A tryptophan on a β-strand, followed closely by a run of aspartates, was the most distinctive residue of the site on the target, a cysteine dioxygenase family protein from Actinomycetota. The binder was a 68-residue helical minibinder. All structures and binding outcomes described here were computed, and none was measured experimentally.

Target sequence: MSLTTAELERFVASLAAAPELWHDHVRHQNDARVYEQIWDGDDVNAWVICWSEDQDTGFHDHDQSAAAIAVISGSVREDRLRLDGEPRSQWFGPGATLTVAPVAIHRVLHAGAGPAVTIHAYSPPLTRTGAYRLGPDGELERESLPFEEELRIEPARA

Starting binder sequence: QAIKDMSMLQLLIEMVKLLAQFIEAKKAGASQRKINEIKRRLERLMAEFHKKFGPNRALDVFKRQMAK

Here is the predicted structure of the unmutated complex.
Amino acid sequence: MSLTTAELERFVASLAAAPELWHDHVRHQNDARVYEQIWDGDDVNAWVICWSEDQDTGFHDHDQSAAAIAVISGSVREDRLRLDGEPRSQWFGPGATLTVAPVAIHRVLHAGAGPAVTIHAYSPPLTRTGAYRLGPDGELERESLPFEEELRIEPARA
Amino acid sequence: QAIKDMSMLQLLIEMVKLLAQFIEAKKAGASQRKINEIKRRLERLMAEFHKKFGPNRALDVFKRQMAK
Repeated sequence: MSLTTAELERFVASLAAAPELWHDHVRHQNDARVYEQIWDGDDVNAWVICWSEDQDTGFHDHDQSAAAIAVISGSVREDRLRLDGEPRSQWFGPGATLTVAPVAIHRVLHAGAGPAVTIHAYSPPLTRTGAYRLGPDGELERESLPFEEELRIEPARA
Repeated sequence: QAIKDMSMLQLLIEMVKLLAQFIEAKKAGASQRKINEIKRRLERLMAEFHKKFGPNRALDVFKRQMAK
């Protein structure tokens, strides 16, 4: 059974309010994001993600899943692709949550000074994402990836 | 609210809260009586979750944490 986006937002907020489940996983490195799965259920799964400067996800979708993100510390920027214009950017600091519809294409990047920590929850549970890049003719190309493969990708190095 | 009337989301949220309390109590060196009380409350919610929704990997999260 899937959670609605509103329910998923309430769930990610409950995880954010329970540092006992994630605080021992918080650490940062320059090479790649640090991440750990903190929830693995049949209706929802979730990760804590730790961001250093210059780290981002690249543009992706969540396949058939909705997402909710809670910002624990530091700041991140979300860029959303739009049909008829430049990506829309929004900044999020500690205590903020955001939701992402299944059809949305976005990226999340480290922002501000100092390290950031976020929690990401997905329903139905996330197993694959679609990674986006511009093809040689300027059209968007989508590649389906296992989610853990996306977590290891640094878009500046792809 | 009675446990039998809780939705799946309500059960998940309460189980997250109780799991956090369990972890904190163990880390703080609380008495075995207090730890067992939290464990019993969590087990009651897990049983209702299983009764209403069947087997679920979320229950394994709680089982693993309580086994530590």

In the starting model, binder helix 1 lay along the target's helices, with Leu12, Val16 and Leu19 covering target Phe11, Leu15 and Leu21. Binder Val16, together with Ala58, Val61 and Phe62 of helix 3, met target Trp39, while binder Asn56 and Arg57 engaged the acidic stretch from Asp40 to Asp43. Each mutant was made from the best design so far, termed the baseline, and compared with it.

For the alanine 28 to glutamate mutant, binding was expected to be on par with the baseline's. Neither side chain at this helix 1 position made lasting contact with the target, so the new charge presumably had little to act on. The substitution was not retained.

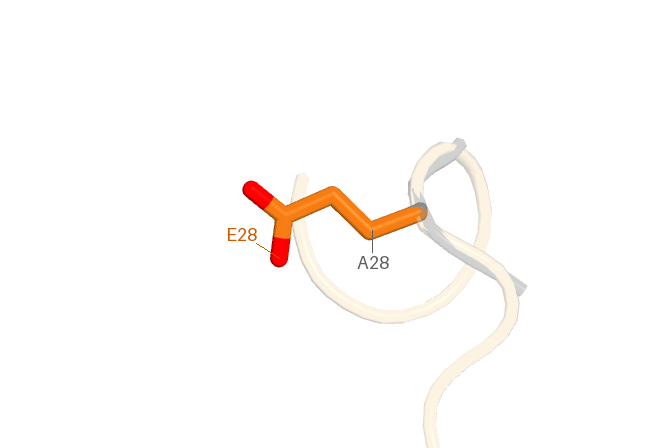
Alanine 28 to glutamate, with the old side chain gray and the new one orange; target residues, blue in close-ups, were too distant to draw. These views use one predicted model apiece and draw its polar contacts as dashes; a bond that most other predictions lack is treated as absent in the text.

Adding methionine 8 to asparagine and alanine 20 to arginine made predicted binding far weaker. Met8 had rested against target Met1 and Asp43, and Ala20 against target Glu20. The mutant could not be placed reliably, so any pairing of arginine with Glu20 remained hypothetical, and the loss could not be assigned to either substitution.

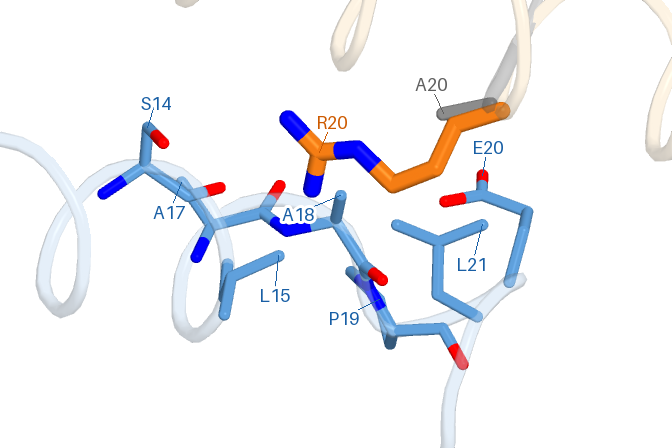
Alanine 20 to arginine, superimposed on the earlier design's pose, near target Ala18, Glu20 and Leu21.

When the binder underwent methionine 8 to asparagine and arginine 57 to serine, its complex was predicted to form far less readily. Asn8 lost the methionine's contacts. Arg57 had formed salt bridges with target Asp40 and Asp42 and a hydrogen bond to the Gly41 backbone, whereas the short serine only hydrogen-bonded to Asp42. Either loss could have contributed.

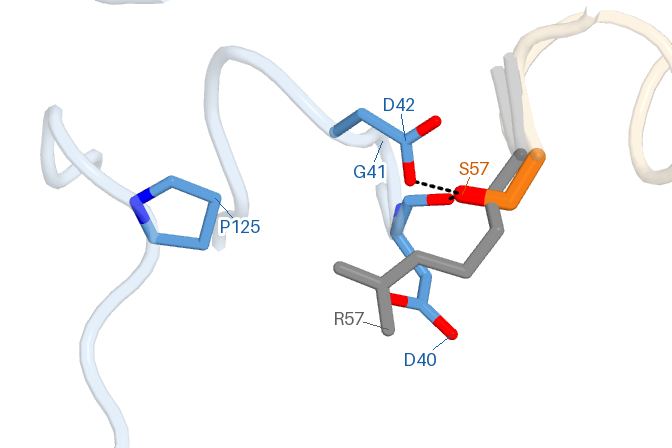
Arginine 57 to serine, with target Asp40, Gly41, Asp42 and Pro125.

The mutant combining isoleucine 13 to lysine with phenylalanine 53 to tryptophan seemed, as modelled, to bind far less strongly than the baseline. Ile13 had lain against target Arg10 and Ser14, and Phe53, in helix 2, against target Met1. A lysine beside Arg10 might have been repelled, but no dependable arrangement emerged and the two effects were inseparable.

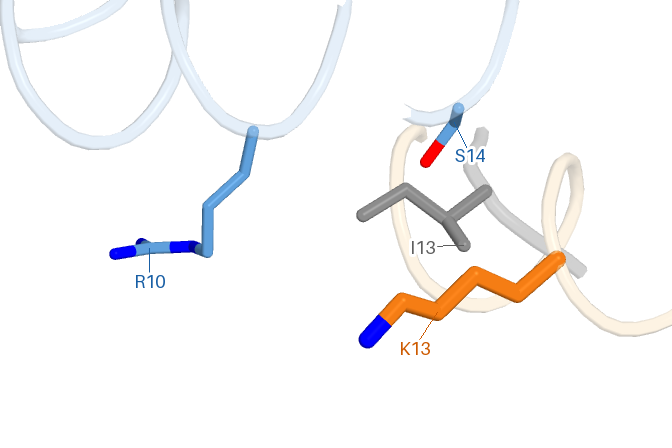
Isoleucine 13 to lysine, with target Arg10 and Ser14.

Alanine 20 to isoleucine was evaluated alone, and the result was a far looser predicted binder. Alanine's methyl group had fitted against target Glu20, whereas this mutant had no well-defined placement. Together with the earlier arginine mutant, this suggested that helix 1 approached the target too closely here to admit a large side chain.

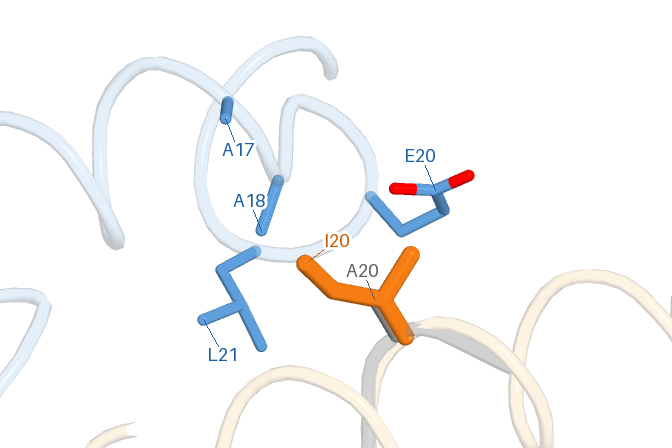
Alanine 20 to isoleucine, superimposed on the earlier design's pose, near target Ala17, Ala18, Glu20 and Leu21.

Upon the change of isoleucine 23 to lysine, the modelled complex formed far less readily. Lysine still leaned on target Glu20 but formed no salt bridge with it, and binder Met8 lost contact with target Met1. The position appeared to favor a nonpolar side chain over a complementary charge, although the contacts only partly explained so large a loss.

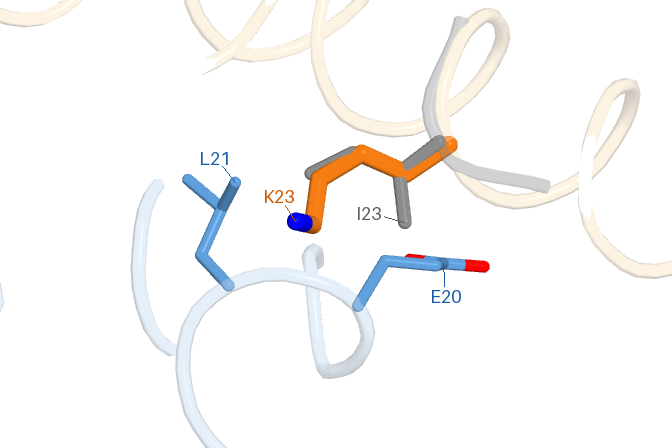
Isoleucine 23 to lysine, with target Glu20 and Leu21.

For the mutant carrying methionine 8 to tyrosine and alanine 20 to tyrosine, binding was expected to be far weaker than the baseline's. Aromatic rings replaced a flexible chain beside target Met1 and a methyl group beside target Glu20, and the binding mode became uncertain. Crowding at position 20 was again plausible, though Tyr8 may have contributed.

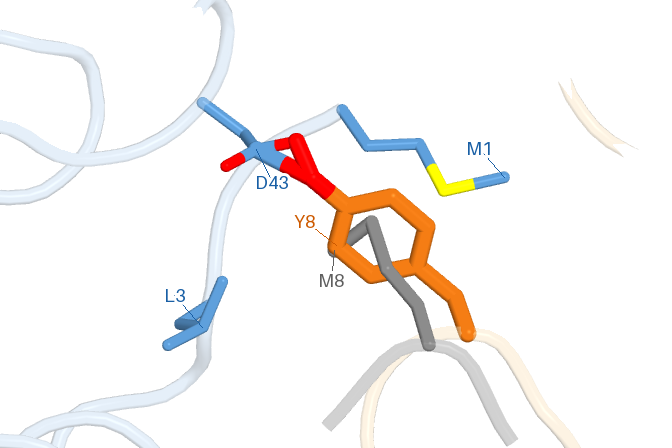
Methionine 8 to tyrosine, with target Met1, Leu3 and Asp43.

Introducing isoleucine 13 to leucine and arginine 57 to phenylalanine made computed binding far weaker. Leucine altered the branching beside target Arg10 and Ser14, and phenylalanine could not reproduce the salt bridges to Asp40 and Asp42. Without a trustworthy model of the complex, the cause remained unresolved.

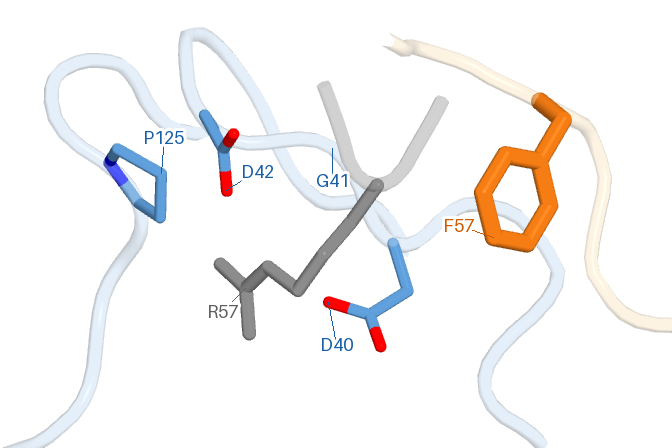
Arginine 57 to phenylalanine, superimposed on the earlier design's pose, near target Asp40, Gly41 and Asp42.

When the sole change was arginine 57 to aspartate, the complex was predicted to form far less readily. No reliable placement was found, but the substitution put a negative charge where arginine had paired with target Asp40 and Asp42, making repulsion a likely explanation. The starting design therefore remained the baseline.

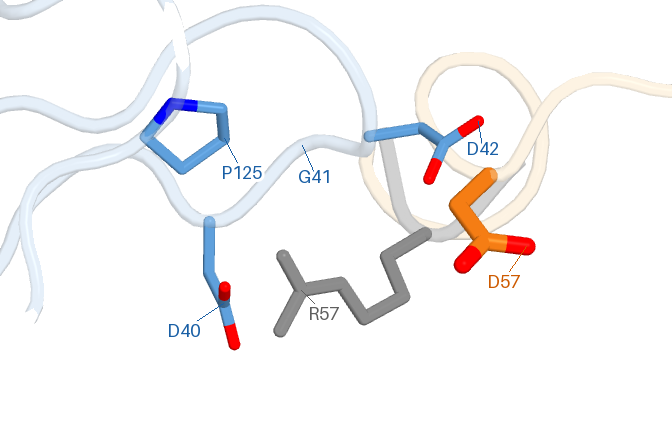
Arginine 57 to aspartate, with target Asp40, Gly41, Asp42 and Pro125.

The valine 61 to phenylalanine mutant appeared in the predictions to bind far more strongly than the baseline. Valine had touched only target Trp39, whereas the ring extended across Ile38, Trp39 and Asp40. Binder Arg64 also gained a salt bridge with Asp40, although Ala58 lost its packing against Trp39, and Arg57 its packing against Asp40. The broad aromatic face probably covered strand surface that valine could not reach. This mutant became the baseline.

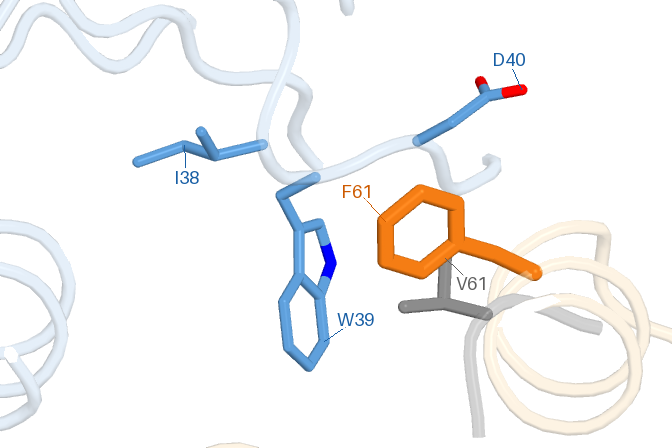
Valine 61 to phenylalanine, with target Ile38, Trp39 and Asp40.

Glutamate 24 to asparagine and arginine 57 to leucine were evaluated together, giving a binder predicted to be about as tight as the baseline. Asn24 settled against target Glu20, removing a close approach of like charges. Leu57 gave up the salt bridges but kept the packing against target Gly41 and Asp42 and the main-chain hydrogen bond to Asp42. Relief at position 24 may have offset a loss at 57, or Phe61 may have made the arginine less important. Neither substitution was kept.

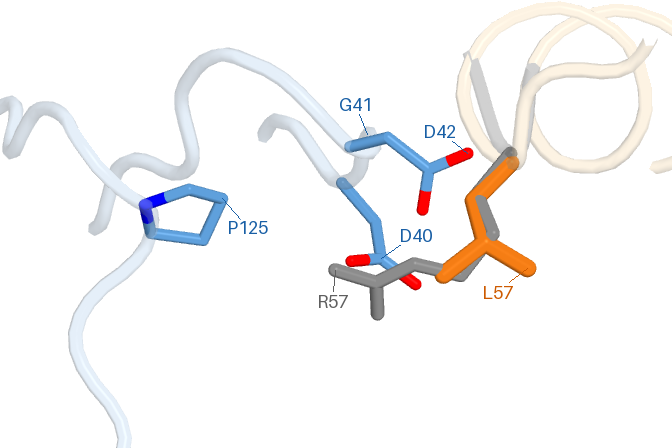
Arginine 57 to leucine, with target Asp40, Gly41, Asp42 and Pro125.

Upon the change of lysine 27 to histidine, the modelled complex formed about as readily. Lys27, hydrogen-bonded to target His23 in the starting design, formed a salt bridge with target Asp24 in this baseline, whereas histidine made no persistent contact. That ion pair apparently contributed little, as is common at the edge of an interface. The baseline was unchanged.

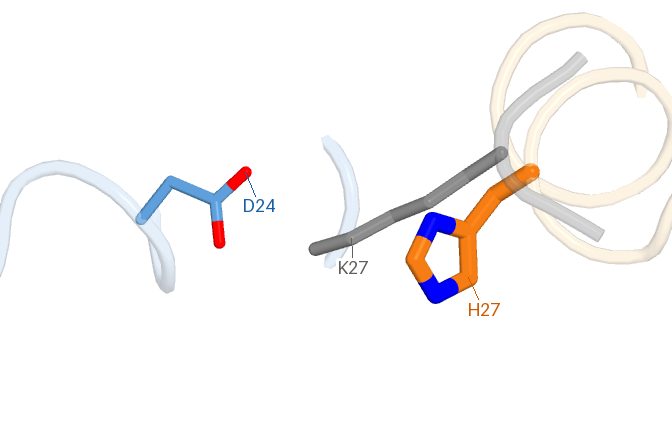
Lysine 27 to histidine, with target Asp24.

For asparagine 56 to histidine combined with arginine 57 to lysine, expected binding was far weaker than the baseline's. Asn56, in the loop before helix 3, had hydrogen-bonded to target Asp43 and the Asp42 backbone, but the mutant's position on the target was indeterminate. Because lysine preserved the charge and leucine had been tolerated at 57, suspicion fell on the loss of Asn56, although no mutant isolated it.

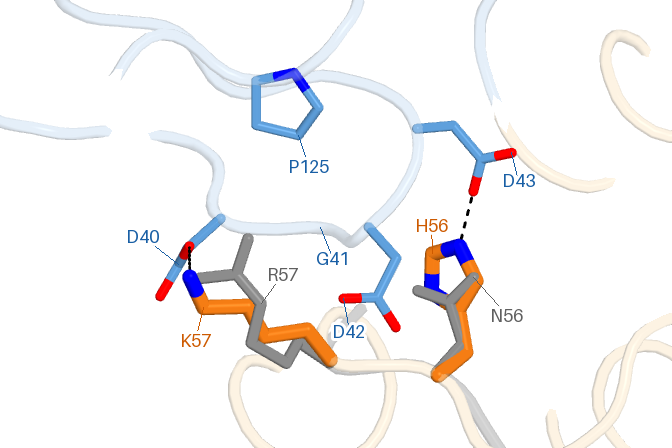
Asparagine 56 to histidine and arginine 57 to lysine, with target Asp40, Gly41, Asp42 and Asp43.

Changing leucine 9 to tryptophan made predicted binding far weaker. The indole kept leucine's packing against target Glu7 and Arg10, reached Leu3 and hydrogen-bonded to Glu7, while binder Ile13 gained contact with target Arg10 and Phe11. These additions did not explain the result, and they illustrated that a more extensive interface need not be a more favorable one.

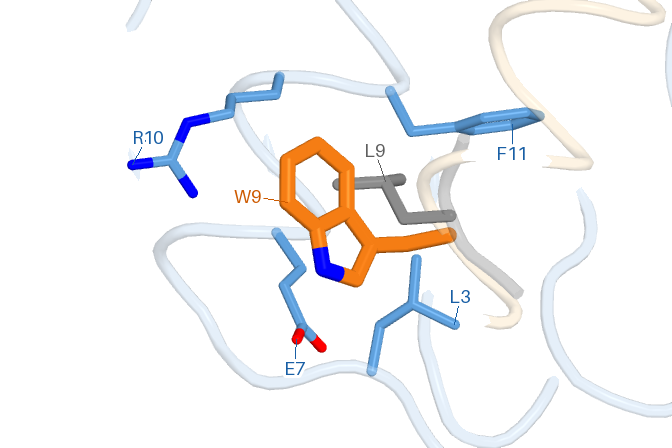
Leucine 9 to tryptophan, with target Leu3, Glu7, Arg10 and Phe11.

When the binder underwent isoleucine 23 to leucine, its complex was predicted to form about as readily. Leucine preserved the contact with target Glu20, against which binder Glu24 now also rested. Set beside the lysine mutant, this suggested that aliphatic character mattered more here than exact branching. Isoleucine was retained.

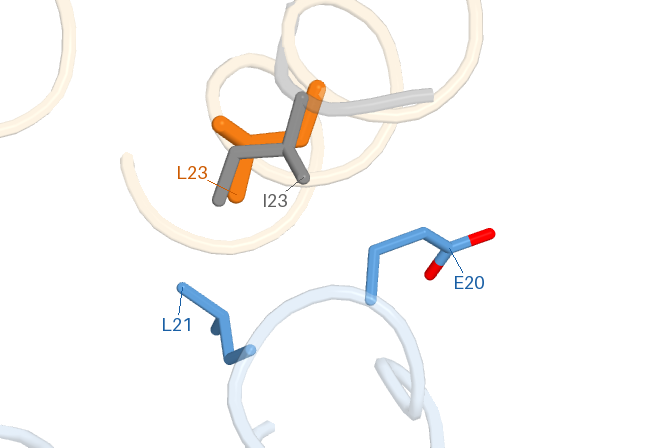
Isoleucine 23 to leucine, with target Glu20 and Leu21.

The mutant bearing glutamate 24 to lysine and phenylalanine 62 to isoleucine seemed, by computation, to bind more strongly than the baseline. Lys24 lay against target Glu20, replacing a like charge with an opposite one, though without a salt bridge. Ile62 maintained the contact with target Trp39. Elsewhere, binder Ile13, Ala20 and Ala58 picked up contacts with target Arg10, Ala18 and Trp39, respectively. Reduced repulsion and a closer fit around the tryptophan were both plausible, and neither substitution could be credited alone. Both entered the baseline.

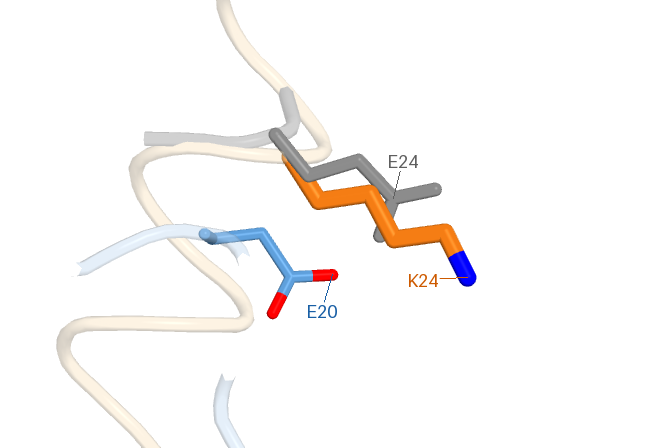
Glutamate 24 to lysine, with target Glu20.

Glutamine 1 to methionine and phenylalanine 53 to tyrosine were evaluated as a pair, and the resulting binder was predicted to be about as tight as the baseline. Neither position engaged the target consistently before or after substitution, since Phe53 no longer held its initial contact with target Met1. This probably accounted for the indifference, and the pair was not carried forward.

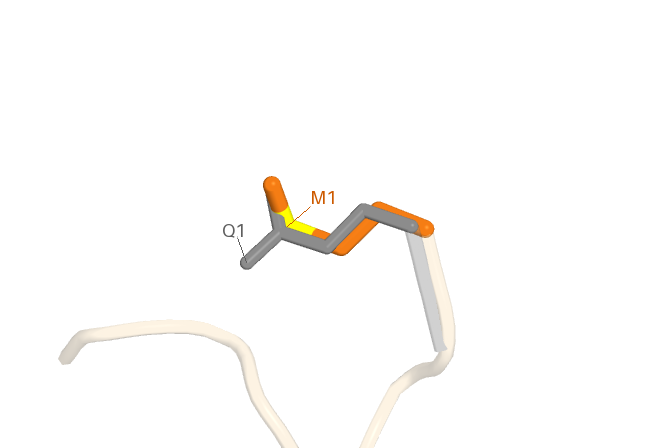
Glutamine 1 to methionine, with no target residue near enough to draw.

The best design overall carried valine 61 to phenylalanine, glutamate 24 to lysine and phenylalanine 62 to isoleucine. Its interface was modelled with confidence, and its predicted binding was far stronger than that of the starting design.

Final binder sequence: QAIKDMSMLQLLIEMVKLLAQFIKAKKAGASQRKINEIKRRLERLMAEFHKKFGPNRALDFIKRQMAK

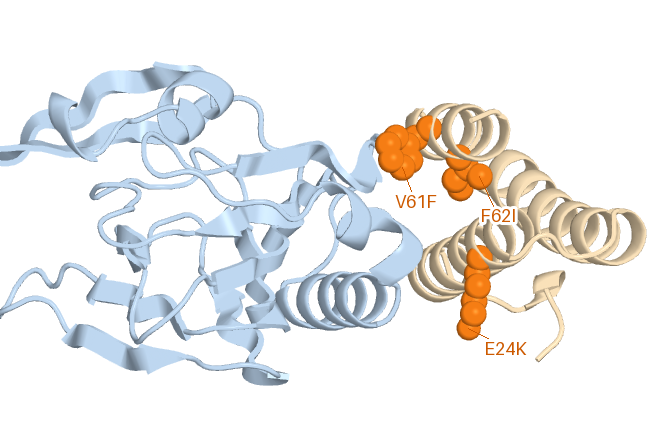
The whole final complex, with the target pale blue, the binder pale orange and the side chains that differ from the start as orange spheres.

Taken together, the predictions favored a binder that covered the strand around target Trp39, with phenylalanine at position 61, the clearest single gain, and nonpolar neighbors at 58 and 62. Binder Asn56, Arg57 and Arg64 supplied hydrogen bonds and positive charge to the adjoining aspartates, although leucine could stand in at 57 alongside Asn24 and Phe61. On helix 1, Leu12, Val16 and Leu19 covered the target's hydrophobic patch but were never varied, while Met8 and Ile13 were changed only in pairs that fared poorly. Facing target Glu20, the preferred combination was a small residue at 20, an aliphatic one at 23 and probably a non-acidic one at 24. The predictions disfavored bulk at 20, tryptophan at 9, lysine at 23, aspartate at 57 and, less certainly, replacement of Asn56.